Designing a minibinder against a Devosiaceae cupin domain

The site on this cupin domain-containing protein from Devosiaceae posed a mixed chemical problem. It was made of loops, where a binder had to cover nonpolar side chains and a glycine-rich stretch while accommodating acidic groups right beside them. Every structure and binding outcome described here was computed, and none was measured.

Target sequence: MHITRSQDVAAIETGGREIGGVQTQGEVDFKLLRSGEKVQLVETKMKAGFFHPNHLHPENESIGYLVSGRLEMVIGGQTYIVEPGTCWHHPTGVVHSTRALVDSHAIEVHSPLRADLAR

Starting binder, 65 residues: SLNLSEEEKQILENALVSDAKAKGMSGDEFVEYLKEHYSKYYDFMQENPEFKERLKQRIEEALAQ

Predicted structure:
């Protein structure tokens, strides 16, 4: 089947887990919606106060899009307030962090496939 | 070559350990992997032998868990 509904995908539990070698804080539902041959699509629903401290991905880049909510992102030392309709780029090997200022809903595409999300 | 602060070195180390664990590679296998695929990290390790040895040790510890 070539399509997937988010409601049919179980969230990957990330609480108490290191992501990018760094422990996250707060509550998040993280769904790997699909893995393609070269790209992955993920959906992230963060509760207000969710925080992923400074980290990087040595082998992968991502582009994300904010569907709803409000984020504070630091990317390569620059701070951004992200509102719905905004996209961002996490270049390969660039340090970044994300904080949900309110309940927030985002999607992200990663490339190449992340080994820690293999399916 | 990379010019990293001590904080940036720690962030890179953490990320590399995580990636090696996810790939199921030993420390030596991962160093060879980086040499072939990501020469900037390999070159950094050759310039920073204490970082390289700590990285390999942490990878072995992570695989043992």
């Amino acid at each position: 089947m070539h399509i997937t509904r988010s409601q049919d995908v179980a969230a990957i539990e990330t609480g108490g887990r290191e992501i990018g070698g760094v422990q996250t804080q707060g509550e998040v539902d993280f769904k790997l919606l699909r893995s393609g041959e070269k790209v992955q699509l993920v959906e992230t629903k963060m509760k207000a106060g969710f925080f992923h401290p400074n980290h990087l991905h040595p082998e992968n880049e991502s582009i994300g899009y904010l569907v709803s909510g409000r984020l504070e992102m630091v990317i390569g030392g620059q701070t951004y307030i992200v509102e719905p309709g905004t996209c961002w780029h996490h270049p390969t090997g660039v340090v970044h962090s994300t904080r949900a200022l309110v309940d927030s809903h985002a999607i992200e595409v990663h490339s190449p496939l992340r080994a820690d999300l293999a399916r | 070559s990379l010019n990293l602060s001590e904080e940036e070195k720690q962030i890179l180390e953490n990320a590399l350990v995580s990636d090696a664990k996810a790939k199921g590679m030993s420390g030596d296998e991962f160093v060879e992997y980086l040499k072939e695929h990501y020469s900037k990290y390999y070159d950094f390790m050759q310039e920073n032998p204490e970082f390289k040895e700590r990285l390999k040790q942490r990878i072995e510890e992570a695989l043992a868990q």

At the start, the binder's first helix lay across the target's Gly21, His55, Leu56, Pro58, Val95, Ala115 and Asp116, while several binder side chains gathered around the target's Glu59. Each mutant was built from the best design so far and compared with it.

1. Changing tyrosine 33 to arginine in the binder was expected to leave affinity intact. In the second helix, Tyr33 had hydrogen-bonded to the target's Glu59 and packed against it; arginine formed a salt bridge instead. Meanwhile, the target's Pro58 lost its packing with Ala15 and its backbone hydrogen bond with Tyr41, perhaps offsetting the new charge pair. Tyrosine stayed.

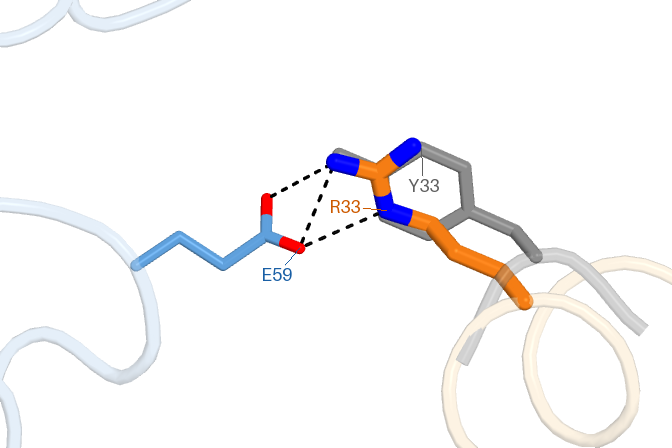
Tyrosine 33 to arginine beside Glu59, with the old side chain gray, the new one orange and the target blue. In every panel, a dashed line is a polar contact in that particular model; the text follows the consensus of the predictions, so the two can differ.

2. After leucine 12 to methionine and alanine 22 to methionine, both in the first helix, the binder was predicted to bind as before. Met12 settled against the target's Leu56, which leucine had only grazed, while Met22 kept alanine's contact with Ala115 but lost Asp116. Elsewhere, binder Glu8, Asp19 and Lys40 gained contacts with the target's Val95, Glu59 and Thr92 backbone, respectively, and Asn14 left Gly21. Neither change was kept.

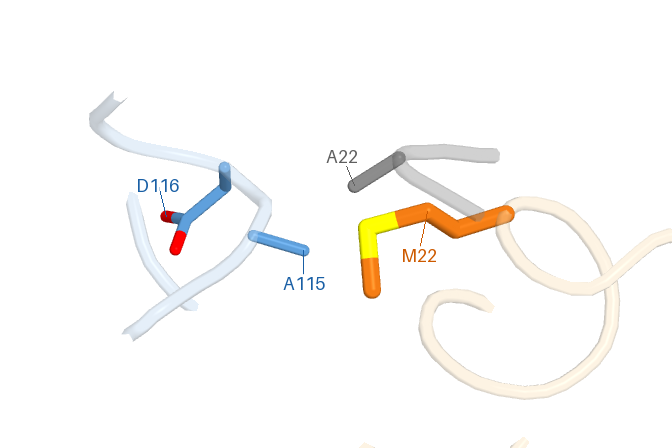
Alanine 22 to methionine near the target's Ala115 and Asp116.

3. The isoleucine 11 to tryptophan substitution reduced predicted affinity. From the first helix, Ile11 had nestled against the target's His55, Leu56 and Val95. The mutant could not be placed reliably, so its contacts were unknown, but an indole was plausibly too bulky for that patch. Isoleucine remained.

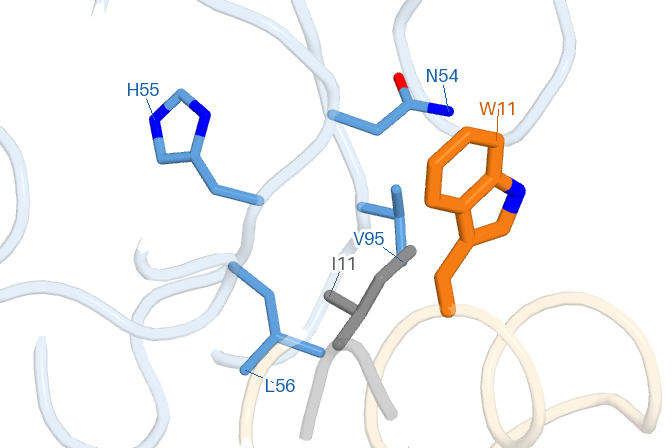
Isoleucine 11 to tryptophan with the target's Asn54, His55, Leu56 and Val95.

4. Next came aspartate 19 to glutamine, which did not change predicted binding. Asp19, in the first helix, had rested on the target's Pro58 with its negative charge close to Glu59. Glutamine kept the proline contact and removed that charge, so relieving the repulsion apparently was not enough. The change was set aside.

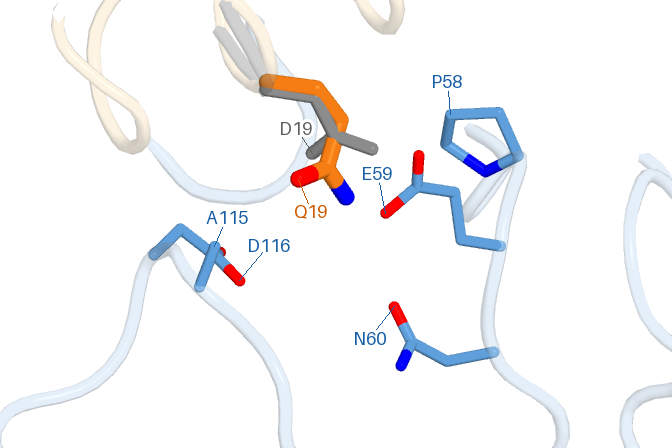
Aspartate 19 to glutamine near the target's Pro58, Glu59 and Asn60.

5. Glutamate 7 to aspartate was expected to preserve affinity. Glu7, early in the first helix, had only brushed the target's Asn54, and the shorter acid made no lasting contact. So marginal a touch presumably contributed little. Glutamate stayed.

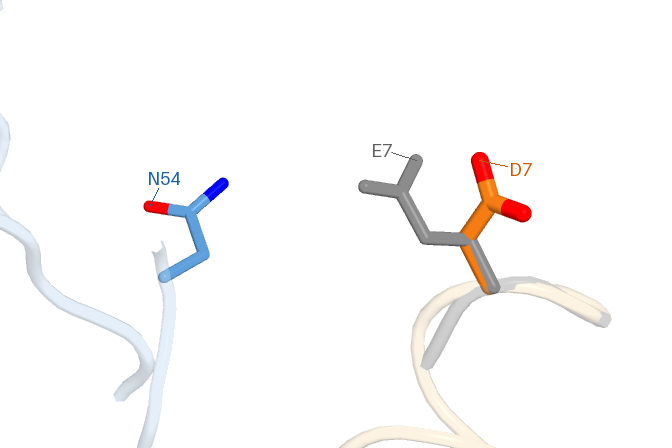
Glutamate 7 to aspartate beside the target's Asn54.

6. After tyrosine 33 to histidine, the binder was predicted to bind about as tightly. Histidine also offers a flat ring with a hydrogen-bond donor, and it reproduced both the bond and the packing with the target's Glu59. It was not carried forward.

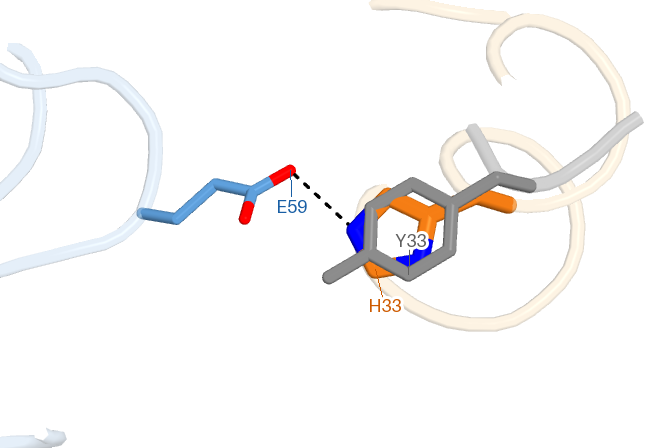
Tyrosine 33 to histidine beside the target's Glu59.

7. The aspartate 19 to leucine substitution enhanced predicted affinity. Leucine removed the like charge and packed against both Pro58 and Glu59 of the target, while the binder's Tyr38 gained a hydrogen bond to Glu59. Since glutamine had also removed the charge, without benefit, the gain probably came from better nonpolar packing. This became the best design so far.

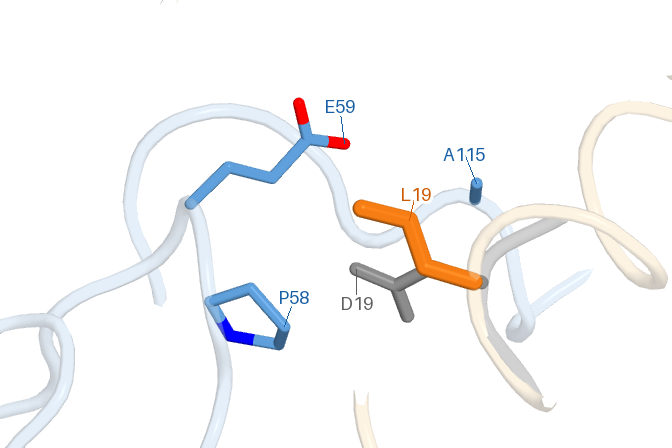
Aspartate 19 to leucine with the target's Pro58, Glu59 and Ala115.

8. Then came lysine 23 to glutamate, which badly hurt predicted binding. At the end of the first helix, Lys23 had formed a salt bridge with the target's Glu59 and lain against Ala115. No dependable complex emerged for the mutant, probably because the reversal turned an attraction into a repulsion. Lysine was retained.

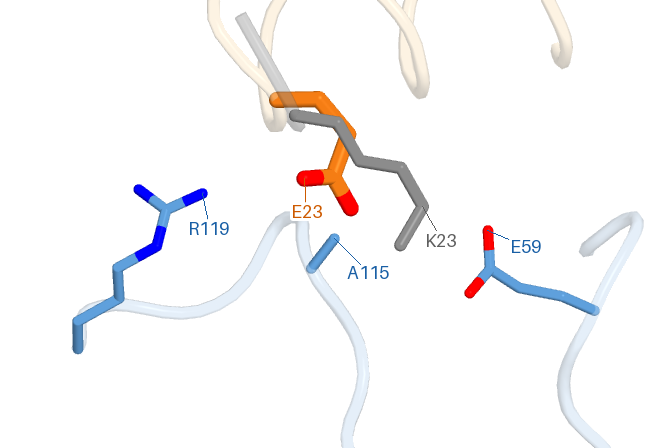
Lysine 23 to glutamate near the target's Glu59, Ala115 and Arg119.

9. Serine 18 to tyrosine was expected to raise affinity. From the first helix, serine had scarcely reached the target's Gly20 and Gly21. Tyrosine covered Ile19, both glycines and Asp116, and hydrogen-bonded to that aspartate. Glycines leave the backbone exposed, which likely suited a broad, flat ring. Tyr18 joined Leu19 in the best design so far.

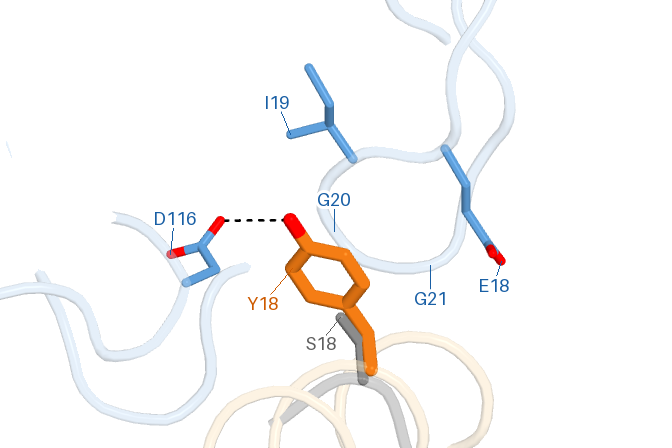
Serine 18 to tyrosine with the target's Glu18, Ile19, Gly20, Gly21 and Asp116.

10. After tyrosine 33 to asparagine, the binder was predicted to bind more loosely. The hydrogen bond to the target's Glu59 disappeared, and nothing replaced it. Asparagine is also small and a poor helix former, so the cost may have arisen within the binder's second helix. The change was dropped.

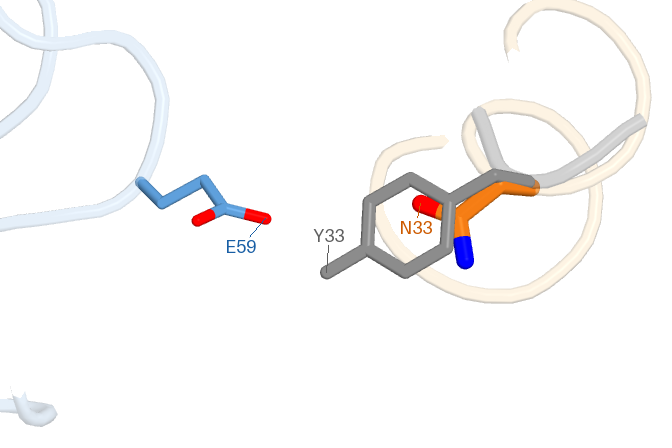
Tyrosine 33 to asparagine near the target's Glu59.

11. The paired substitutions tyrosine 18 to histidine and tyrosine 38 to phenylalanine sharply reduced predicted affinity. His18 still reached the target's Gly20, Gly21 and Asp116, hydrogen bond included, but lost Ile19. Phe38, in a binder loop, packed on Glu59 but lacked the hydroxyl to bond with it. The binder's Asn14 also left Gly21. The loss could not be assigned to either change alone, and both tyrosines stayed.

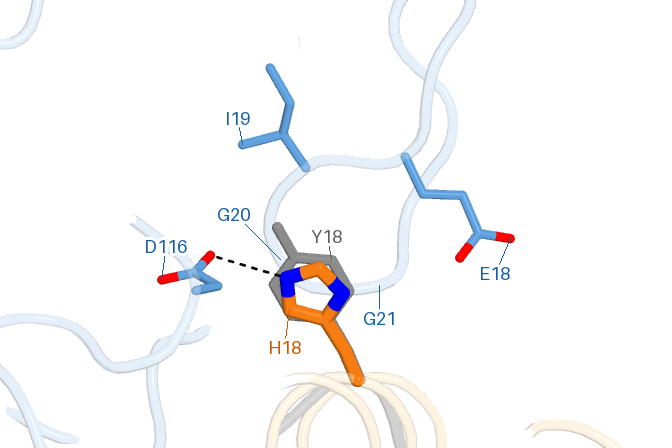
Tyrosine 18 to histidine with the target's Glu18, Ile19, Gly20, Gly21 and Asp116.

12. Histidine 37 to lysine came next and made no real difference to predicted binding. Neither side chain engaged the target from this position in the second helix, so the added positive charge had no evident partner. Histidine stayed.

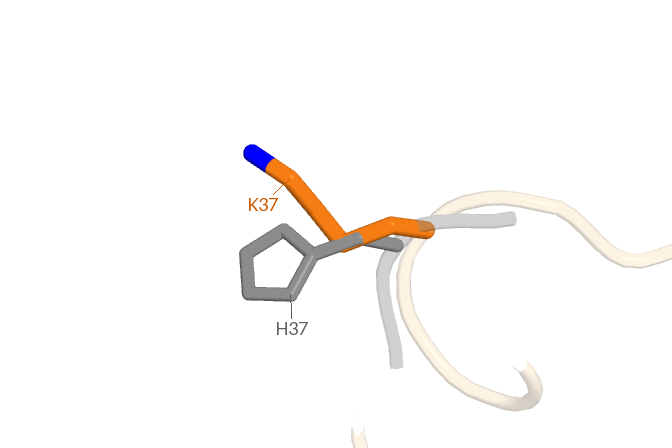
Histidine 37 to lysine, with no target residue close enough to draw.

13. Methionine 45 to leucine was expected to leave affinity intact. This exchanged one nonpolar side chain for another in the third helix, and neither made a persistent target contact. It was not adopted.

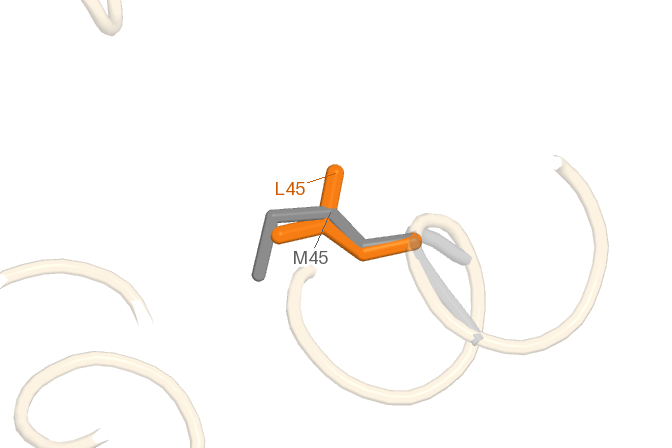
Methionine 45 to leucine, with no target residue near enough to show.

14. After alanine 15 to valine, the binder was predicted to bind far more loosely. Ala15 had tucked its methyl against the target's Leu56 and Pro58, and the mutant yielded no trustworthy binding arrangement. The first helix presumably approached too closely here to admit a branched side chain. Alanine was kept.

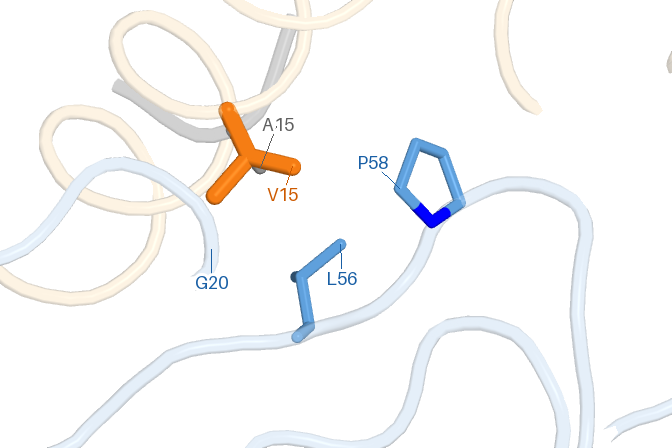
Alanine 15 to valine with the target's Gly20, Leu56 and Pro58.

15. The alanine 22 to leucine substitution greatly reduced predicted affinity. Leucine still touched the target's Ala115 and Asp116, but binder Asn14 lost Gly21, Tyr18 lost its hydrogen bond to Asp116, and Lys23 lost Ala115. The branched side chain may have nudged the helix out of place. Methionine, which is more flexible, had been tolerated here, though alongside another change and before Tyr18 arrived. Alanine stayed.

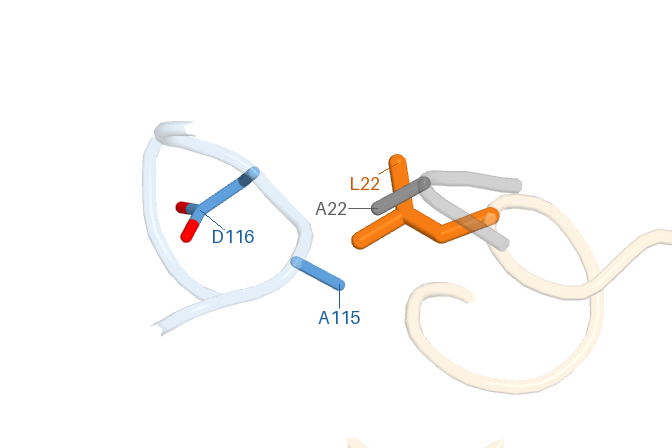
Alanine 22 to leucine beside the target's Ala115 and Asp116.

16. Then came alanine 64 to lysine, which left predicted binding much as it was. This position in the fourth helix made no sustained target contact with either residue. The change was not kept.

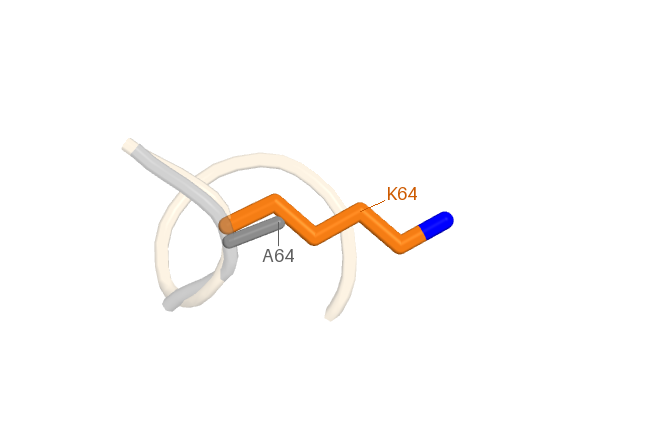
Alanine 64 to lysine, with no target residue close enough to draw.

17. Tyrosine 33 to methionine was expected to preserve affinity. Like asparagine, methionine gave up the hydrogen bond to the target's Glu59 and made no stable contact, so losing that bond could not by itself explain the asparagine result. Arginine, histidine and methionine are all larger, suggesting that bulk or helix stability mattered more. Tyrosine remained.

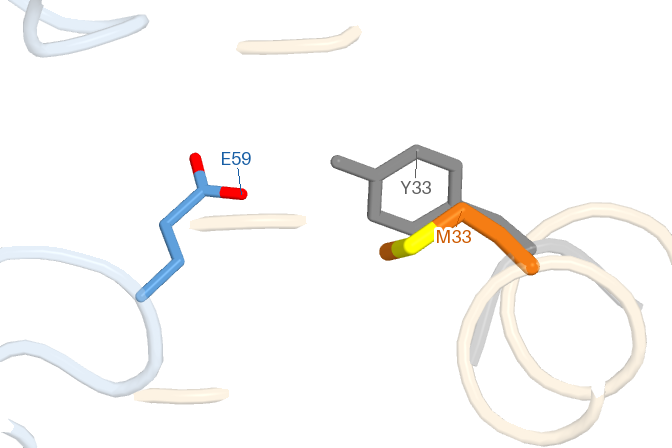
Tyrosine 33 to methionine near the target's Glu59.

18. After glutamate 13 to isoleucine, the binder was expected to bind more loosely. Although this position lay in the first helix, neither residue held a contact with the target, so the contacts did not explain the loss. Glutamate was retained.

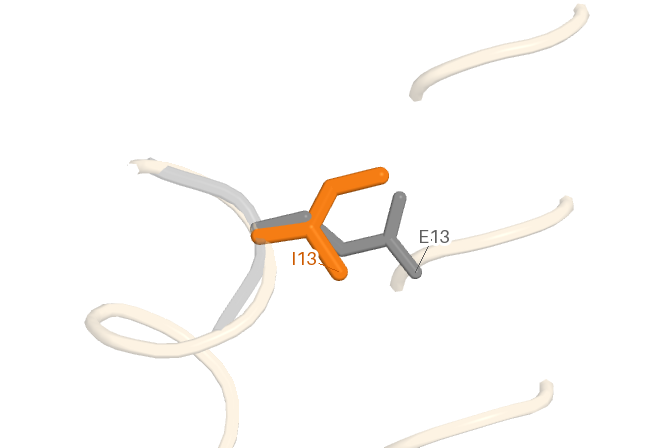
Glutamate 13 to isoleucine, with no target residue near enough to show.

19. Together, histidine 37 to lysine and tyrosine 38 to arginine enhanced predicted affinity. Neither new side chain held on to the target, so Tyr38's hydrogen bond and packing with Glu59 were gone. The binder's Tyr33 regained packing on Glu59, while Tyr41 lost its bond to the Pro58 backbone. Lys37 alone had been neutral, which pointed to Arg38, by itself or with the lysine. The contacts offered no clear reason, although positive charge might have attracted this acidic site from a distance. Both changes were kept.

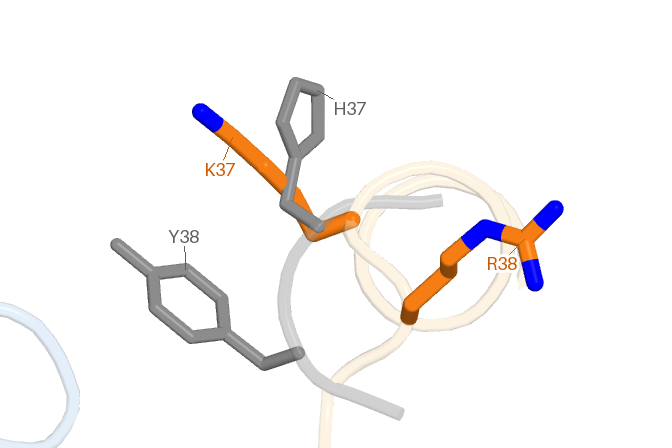
Tyrosine 38 to arginine and histidine 37 to lysine, with the old binder laid onto the new pose and no target residue close enough to draw.

That mutant was the best design overall, carrying Tyr18, Leu19, Lys37 and Arg38. Its interface was modelled with confidence, and it was predicted to bind far better than the starting design.

Final binder: SLNLSEEEKQILENALVYLAKAKGMSGDEFVEYLKEKRSKYYDFMQENPEFKERLKQRIEEALAQ

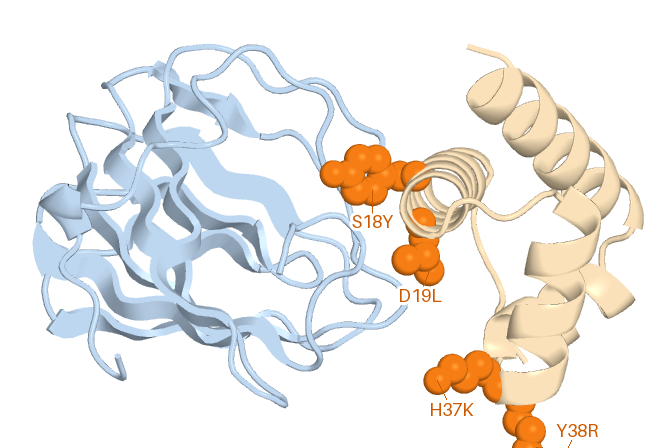
The whole final complex, with the target pale blue, the binder pale orange and the side chains that differ from the start as orange spheres.

For this target, the predictions favored a closely fitted first helix. That meant isoleucine at binder position 11 against the target's His55, Leu56 and Val95, and small alanines at 15, against Leu56 and Pro58, and at 22, against Ala115 and Asp116. Tryptophan, valine and leucine, respectively, were changes to avoid there. Extra bulk was favored at 18, where tyrosine covered the glycine loop and bonded to Asp116, and nonpolar leucine was preferred at 19, over Pro58 and Glu59. The binder's Leu12, Asn14, Leu16 and Tyr41 completed the packing.

Around the target's Glu59, the predictions favored lysine at binder position 23 and strongly disfavored an acid there. Position 33 accepted several sizeable side chains but not asparagine, and Arg38 with Lys37 was favored despite making no steady contact. Positions off the interface were mostly tolerant, although Glu13 was better left alone than replaced by isoleucine.